# Designing a minibinder against a Spirochaetales polysaccharide deacetylase

The target is a polysaccharide deacetylase family protein from Spirochaetales, and the sequence here may be a single domain of it.

Target: MITAYLTIDDVPSKITPSIVDYLSQKQIEPIMFCWGKRVQNNKKNAIYALQHKMLLQNHSFTHPRFSDLSLDQSIEEIEKTETVLESLYKEAGVTRPFKLFRFPFGDKGGQNEDALQDYLKNHGFTQLDHSGILPSEYEKIDIPKNQADCFDVKWTFDYAEYQVRPNAGFSVEDSISRANVRFGTPYGDHPKNGAAPAKVKAEQIILIHDHEETEAMHKNYFEDLINALLLRGMRFVKPIRRLD

Starting design, a 63-residue helical minibinder: SEYDRQMDLLFQEALDAFEHGQMDEGVNLLLLAIEVAEFSGDPARVESAYAEARALVRRFFYR

In silico complex, binder last:
């Protein structure tokens, strides 16, 4: 059995309520990483998500590549969205349990990477409790310690469905093929059918996106992609923050 | 062998992830390729998988 945290980038949009309804029906509690600017432009949908037990967290204000920013600009992007989230939680009457941040594009800030990790640590941001990949496994392949022990939220599987666009040549079926490579085909006919290892580690962090553009290309893409993981025996569990 | 083909696919996906700045996904794909090698039961394949994973880590994390 594969356990996972569900994480959703680029919340909110016009389709956020239908995503929330589907997840509520499935009893899945995700983390939703929000652009502060999109929250301001779609506050009703963000409040709806909070009132339905979705955890909204920081994905910068305008979703820039942090390597293109000065350190001061980077901190401003984070703090503006923290201010937006603080006001949003108060308005919705919901207590925010902890602070999480995910870098847009996975871009950790280039020359500012170390300073941004110090900033995140010193301002109460943390990683999720991720038992599926141990620091010792990172050391065995020479990953630098500061990359393995980070304070932003990573992922272990990206559906990459954001690529589904007109004339892009990438479909929701291509995203499902990525799941076949990582987790095997459904029905337990499993790792021999595409090299999926016999042991997929527990505590996956799944990345999917809240994009109207993807919905326009494939109606109900979000539901189809989550159902595909459920069909492969994945169980979504309540996200737990790393405790130090 | 089928194990070698599967490992090659995962290493290629890891390389693609690193080239697109998806560093965490790339690392996870390297670890998955090593698990395929370990499942094969062939110590030489395991050693080769670690060598290739470390080479990619050196290329993308120490530049």

The site has a largely hydrophobic patch at the target's Y138, I141, I143 and P144, and a more polar stretch from K154 to D158, with K108 and R178 among the charged residues. The binder meets it mainly through helices 2 and 3. All complexes here are computer models, and every binding outcome is a prediction drawn from them. Each round mutates the current lead, meaning the best design so far, and is compared with it.

## Round 1: L10->F and M23->K

The binder's L10, in helix 1, only grazes the target's V181, and its M23, in helix 2, has no stable partner. With both mutations the modelled interface improves, and the variant becomes the current lead. F10 rests against V181 and K23 forms a salt bridge with the target's E113, although the binder's L31 loses touch with the target's E137 and I141. Either the larger hydrophobic group or the new charge pair could account for the gain.

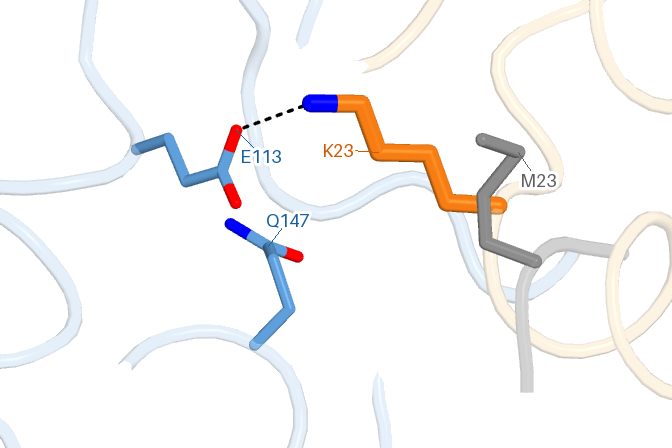
M23->K beside the target's E113 and Q147, with the old side chain gray, the new one orange and target residues blue. Throughout, dashed lines are the polar contacts of just the one model drawn; the text counts only contacts that most of the models share.

## Round 2: F61->M

F61, in the binder's tail, lies against the target's I143, P144 and Q147. Methionine scores about level in silico, so F61 stays. M61 reaches the same residues, suggesting that this spot accepts a flexible hydrophobic chain as readily as a ring.

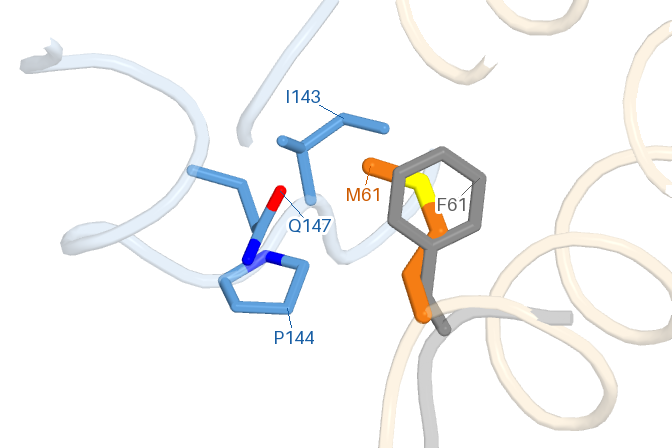
F61->M with the target's I143, P144 and Q147.

## Round 3: E25->A and R54->L

The binder's E25, in helix 2, hydrogen-bonds to the target's W155 and pairs with R178, while sitting near the like-charged D158. Its R54, in helix 3, hydrogen-bonds to the target's K140 backbone and lies along I141 and D142. The variant is far less likely to bind, by the model, and is dropped. It cannot be placed reliably on the target. Both mutations remove polar anchors, and their effects cannot be separated.

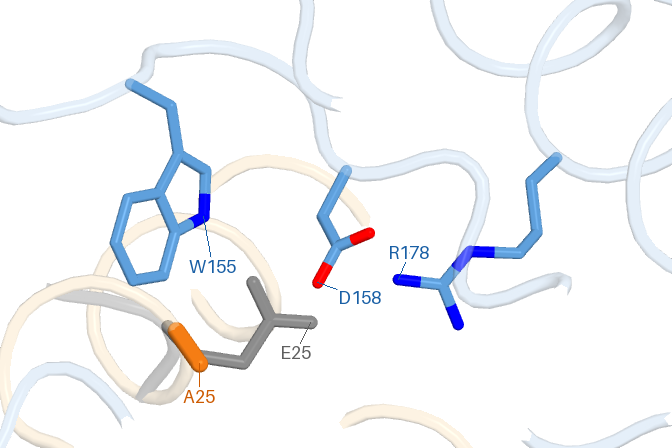
E25->A, overlaid on the current lead's pose, with the target's W155, D158 and R178.

## Round 4: V57->H

V57, in the binder's helix 3, nestles against the target's I141, D142 and I143. Histidine underperforms badly in silico, and valine is kept. No dependable complex emerges, perhaps because a larger, polar ring fits poorly against the isoleucines.

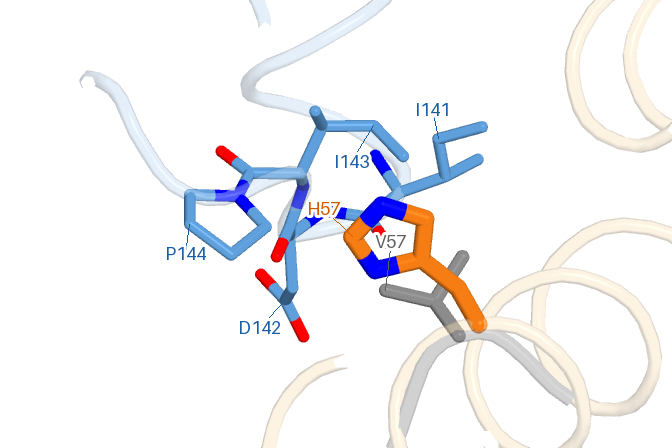
V57->H, overlaid on the current lead's pose, with the target's I141 to P144.

## Round 5: D24->E and L31->A

In helix 2, the binder's D24 forms a salt bridge with the target's K108, close to the acidic D152, while its L31 just brushes the target's E137, Y138 and I141. The pair is expected to give a much weaker binder and is set aside. Its placement is uncertain. The longer acid might misalign the salt bridge, or alanine might leave a hydrophobic gap.

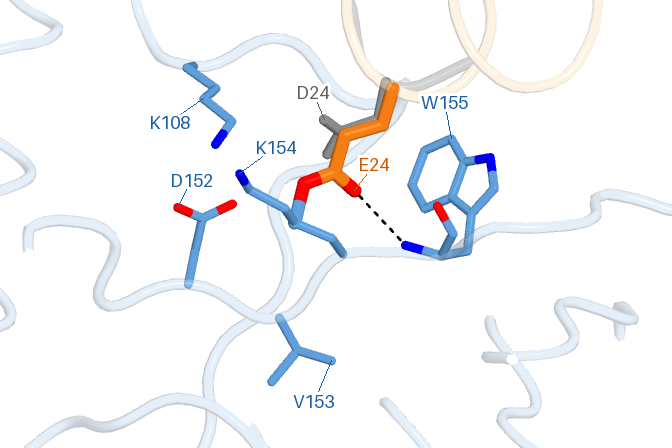
D24->E with the target's K108 and D152 to W155.

## Round 6: V57->L

The binder's V57, against the target's I141 to I143, now gives way to a slightly larger hydrophobic residue. The modelled interface deteriorates sharply, and the current lead stands. Again there is no trustworthy pose. Since leucine fares as poorly as histidine, size or shape is a likelier problem than polarity alone.

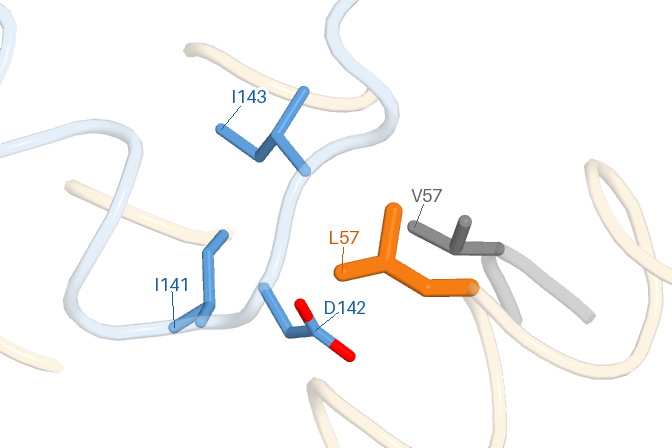
V57->L with the target's I141, D142 and I143.

## Round 7: D24->V

This mutation takes away the binder acid that pairs with the target's K108 and sits near D152. The variant scores below the current lead in silico, so D24 remains. V24 leans on the target's K154 and W155, but the salt bridge is gone, as is a hydrogen bond from the binder's Q22 to the target's F105 backbone. The attraction to lysine apparently matters more than any repulsion from D152.

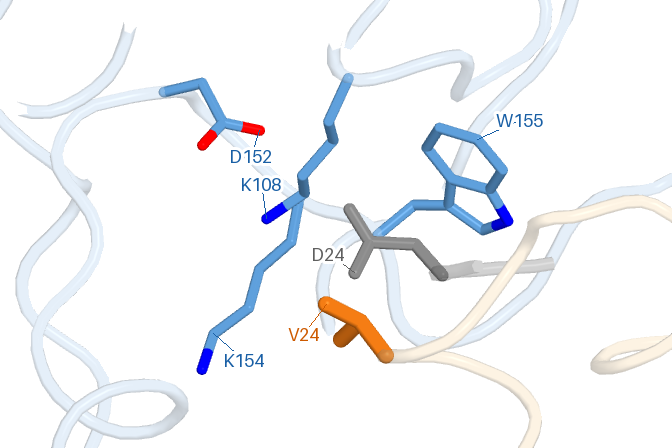
D24->V with the target's K108, D152, K154 and W155.

## Round 8: R54->W

The binder's R54 reaches the target's K140 backbone and runs along I141 and D142. With tryptophan there, binding is far less likely, by the model, and arginine is retained. The model settles on no convincing arrangement. A rigid ring probably cannot reproduce arginine's slender reach and hydrogen bonding, a loss that may also have counted in round 3.

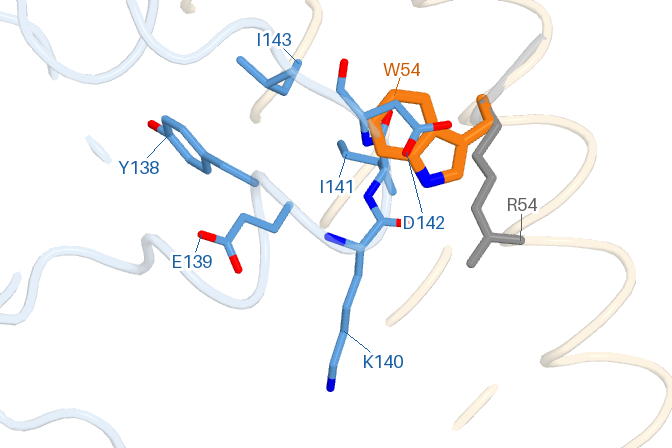
R54->W, overlaid on the current lead's pose, with the target's Y138 to I143.

## Round 9: F10->L and A53->K

The binder's F10 touches the target's V181, and its A53, in helix 3, sits against the target's I141. This combination falls far below the current lead in silico and is discarded. Its pose is unresolved. The starting design docks with L10, so suspicion falls on a long, charged lysine crowding I141, though that mutation is not tested alone.

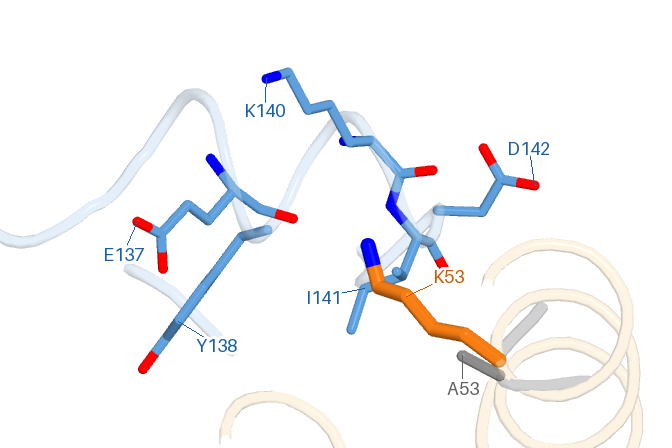
A53->K, overlaid on the current lead's pose, with the target's E137, Y138 and K140 to D142.

## Round 10: V57->A

Here the binder's V57 shrinks where it meets the target's I141, D142 and I143. A weaker binder is expected, and the mutation is not adopted. A57 reaches only I143, and new salt bridges from the binder's D24 and R54 to the target's K154 and D142, respectively, do not compensate. Valine seems to fill a snug space that alanine underfills and that leucine and histidine, at greater cost, overfill.

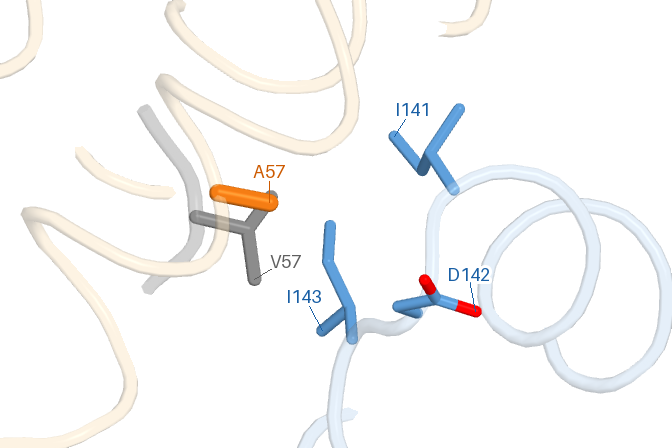
V57->A with the target's I141, D142 and I143.

## Round 11: L32->Y

L32, in the binder's helix 2, rests on the target's V181 and R182. Tyrosine outperforms it in silico and joins the current lead. Y32 keeps the R182 contact and adds a hydrogen bond to the target's T156 backbone, plausibly the source of the gain. It comes despite losses elsewhere, including the salt bridge from the binder's K23 to the target's E113.

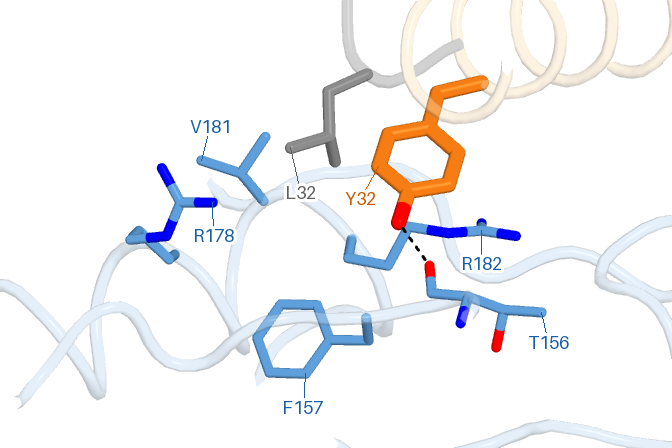
L32->Y with the target's T156, F157, R178, V181 and R182.

## Round 12: Q22->E

Q22, in the loop before the binder's helix 2, has no lasting target contact in the current lead. The modelled interface is essentially unchanged by glutamate, and Q22 stays. E22 merely skims the target's F105, so the added charge seems to find no partner.

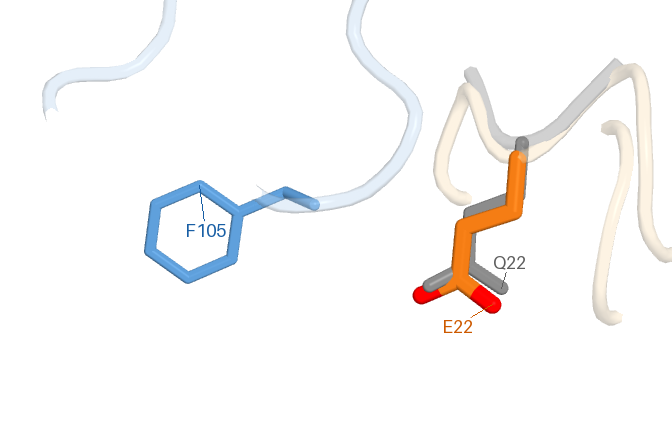
Q22->E with the target's F105.

## Round 13: L31->F and Y62->H

The binder's L31 contacts the target's Y138. Its Y62, in the tail, hydrogen-bonds to the target's D142 backbone and lies on P144. The double mutant is more likely to bind, by the model, and takes over as the current lead. F31 spreads across the target's E137, Y138 and I141, whereas H62 makes no regular contact. Fuller coverage of the hydrophobic patch is the likelier explanation, but neither mutation is isolated.

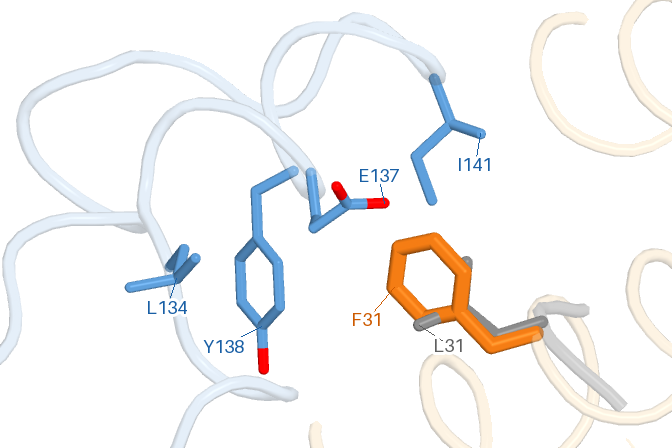
L31->F with the target's L134, E137, Y138 and I141.

## Round 14: E25->K

This reverses the charge of the binder's E25, which bonds with the target's W155 and R178 near D158. The variant is expected to be a much weaker binder, so E25 is kept. K25 only presses against W155, the pose shifts, and the binder's N28 and Y32 lose their hydrogen bonds to the target backbone. With round 3, this suggests that pairing with R178 and W155 outweighs the nearby acid.

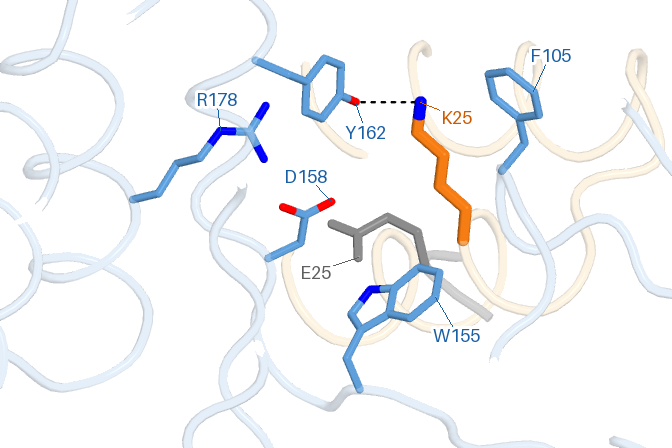
E25->K with the target's F105, W155, D158, Y162 and R178.

## Round 15: Y32->L

The binder's Y32, which bonds to the target's T156 backbone and lies on R182, returns to leucine. The modelled interface deteriorates, and tyrosine stays. L32 still touches R182 but cannot make the hydrogen bond, and a regained salt bridge from the binder's E13 to the target's R178 does not make up for it. This supports the reading of round 11.

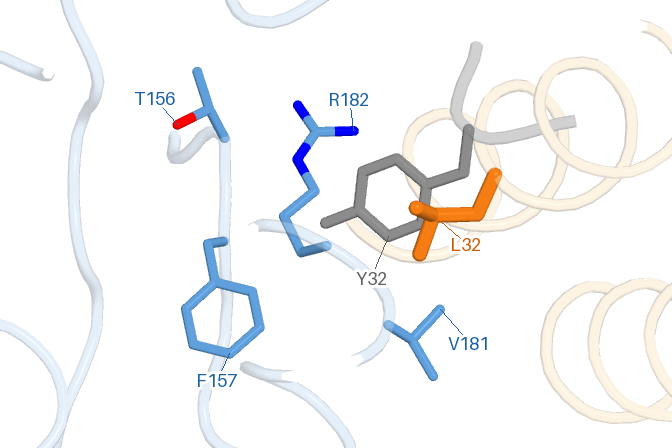
Y32->L with the target's T156, F157, V181 and R182.

## Round 16: N28->S

N28, in the binder's helix 2, hydrogen-bonds to the target's W155 backbone and sits against T156. Serine scores far below asparagine in silico and is not carried forward. S28 still touches T156 and bonds to that residue's backbone instead. Asparagine's reach to W155 may be important, although this small shift in contacts does not fully explain so large a drop.

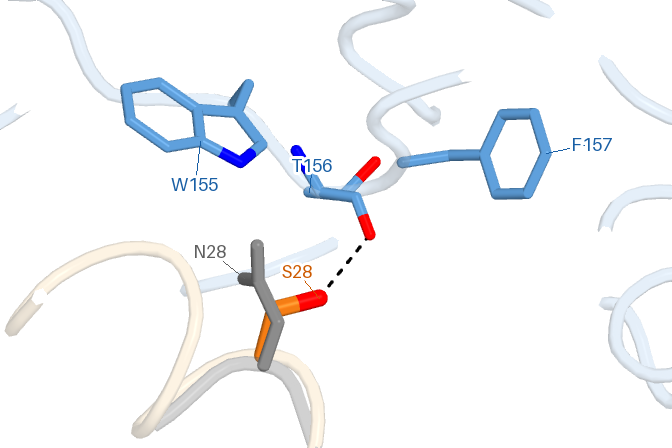
N28->S with the target's W155, T156 and F157.

## Round 17: G21->H and E35->D

The binder's G21, in a loop, has no consistent contact, and its E35, in helix 2, pairs with the target's R182. Together the mutations underperform in silico, leaving the current lead in place. H21 meets the target's S67 and D35 keeps the salt bridge, but the pose moves. Losing glycine's backbone freedom or shortening the acid could be responsible.

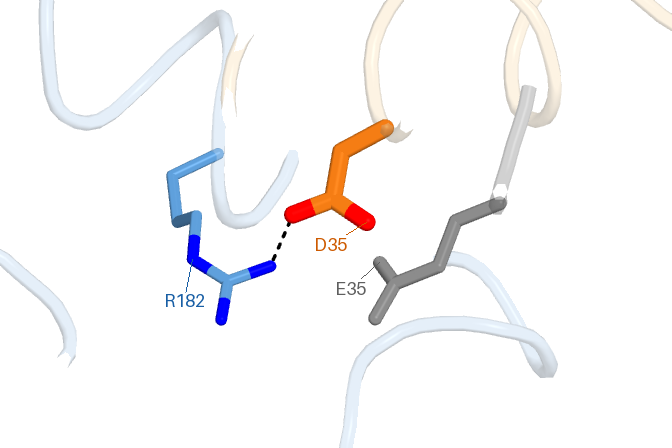
E35->D with the target's R182.

## The final design

The best design overall comes from round 13 and carries L10->F, M23->K, L31->F, L32->Y and Y62->H. It is expected to be a much stronger binder than the starting design, and its interface is modelled with confidence.

Final design: SEYDRQMDLFFQEALDAFEHGQKDEGVNLLFYAIEVAEFSGDPARVESAYAEARALVRRFFHR

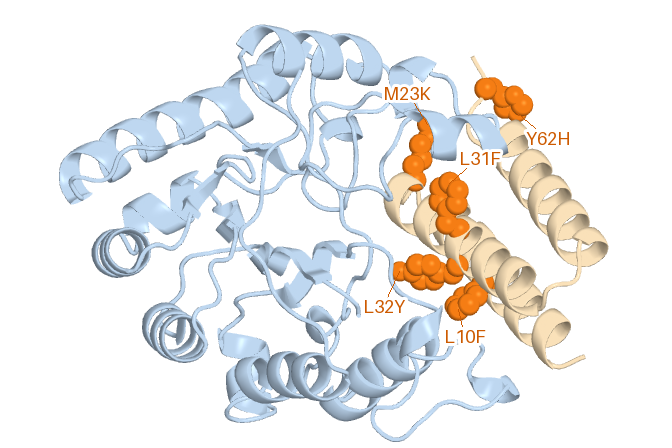
The whole final complex, with the target pale blue, the binder pale orange and side chains that differ from the start as orange spheres.

## What this target wants

The predictions favor a polar anchor on the binder's helix 2. That means aspartate at 24 for the target's K108 and K154, glutamate at 25 for W155 and R178, asparagine at 28 for the W155 backbone, and tyrosine at 32 for the T156 backbone and R182. The binder's E35 also pairs with the target's R182.

They also favor close packing over the target's Y138, I141 and I143, supplied by the binder's V27, F31, Y50, A53 and V57, with R54 reaching the target's K140 backbone. Position 57 prefers valine to every alternative tried, while 61 accepts phenylalanine or methionine. The binder's F10, K23 and F31 belong to improved designs, but each arrives with another mutation, and K23's salt bridge comes and goes between models.

By the model, the changes to avoid are removing the charge at binder position 24, reversing it at 25, shortening 28, returning 32 to leucine, placing tryptophan at 54, resizing 57 and, less certainly, putting a long charged side chain at 53.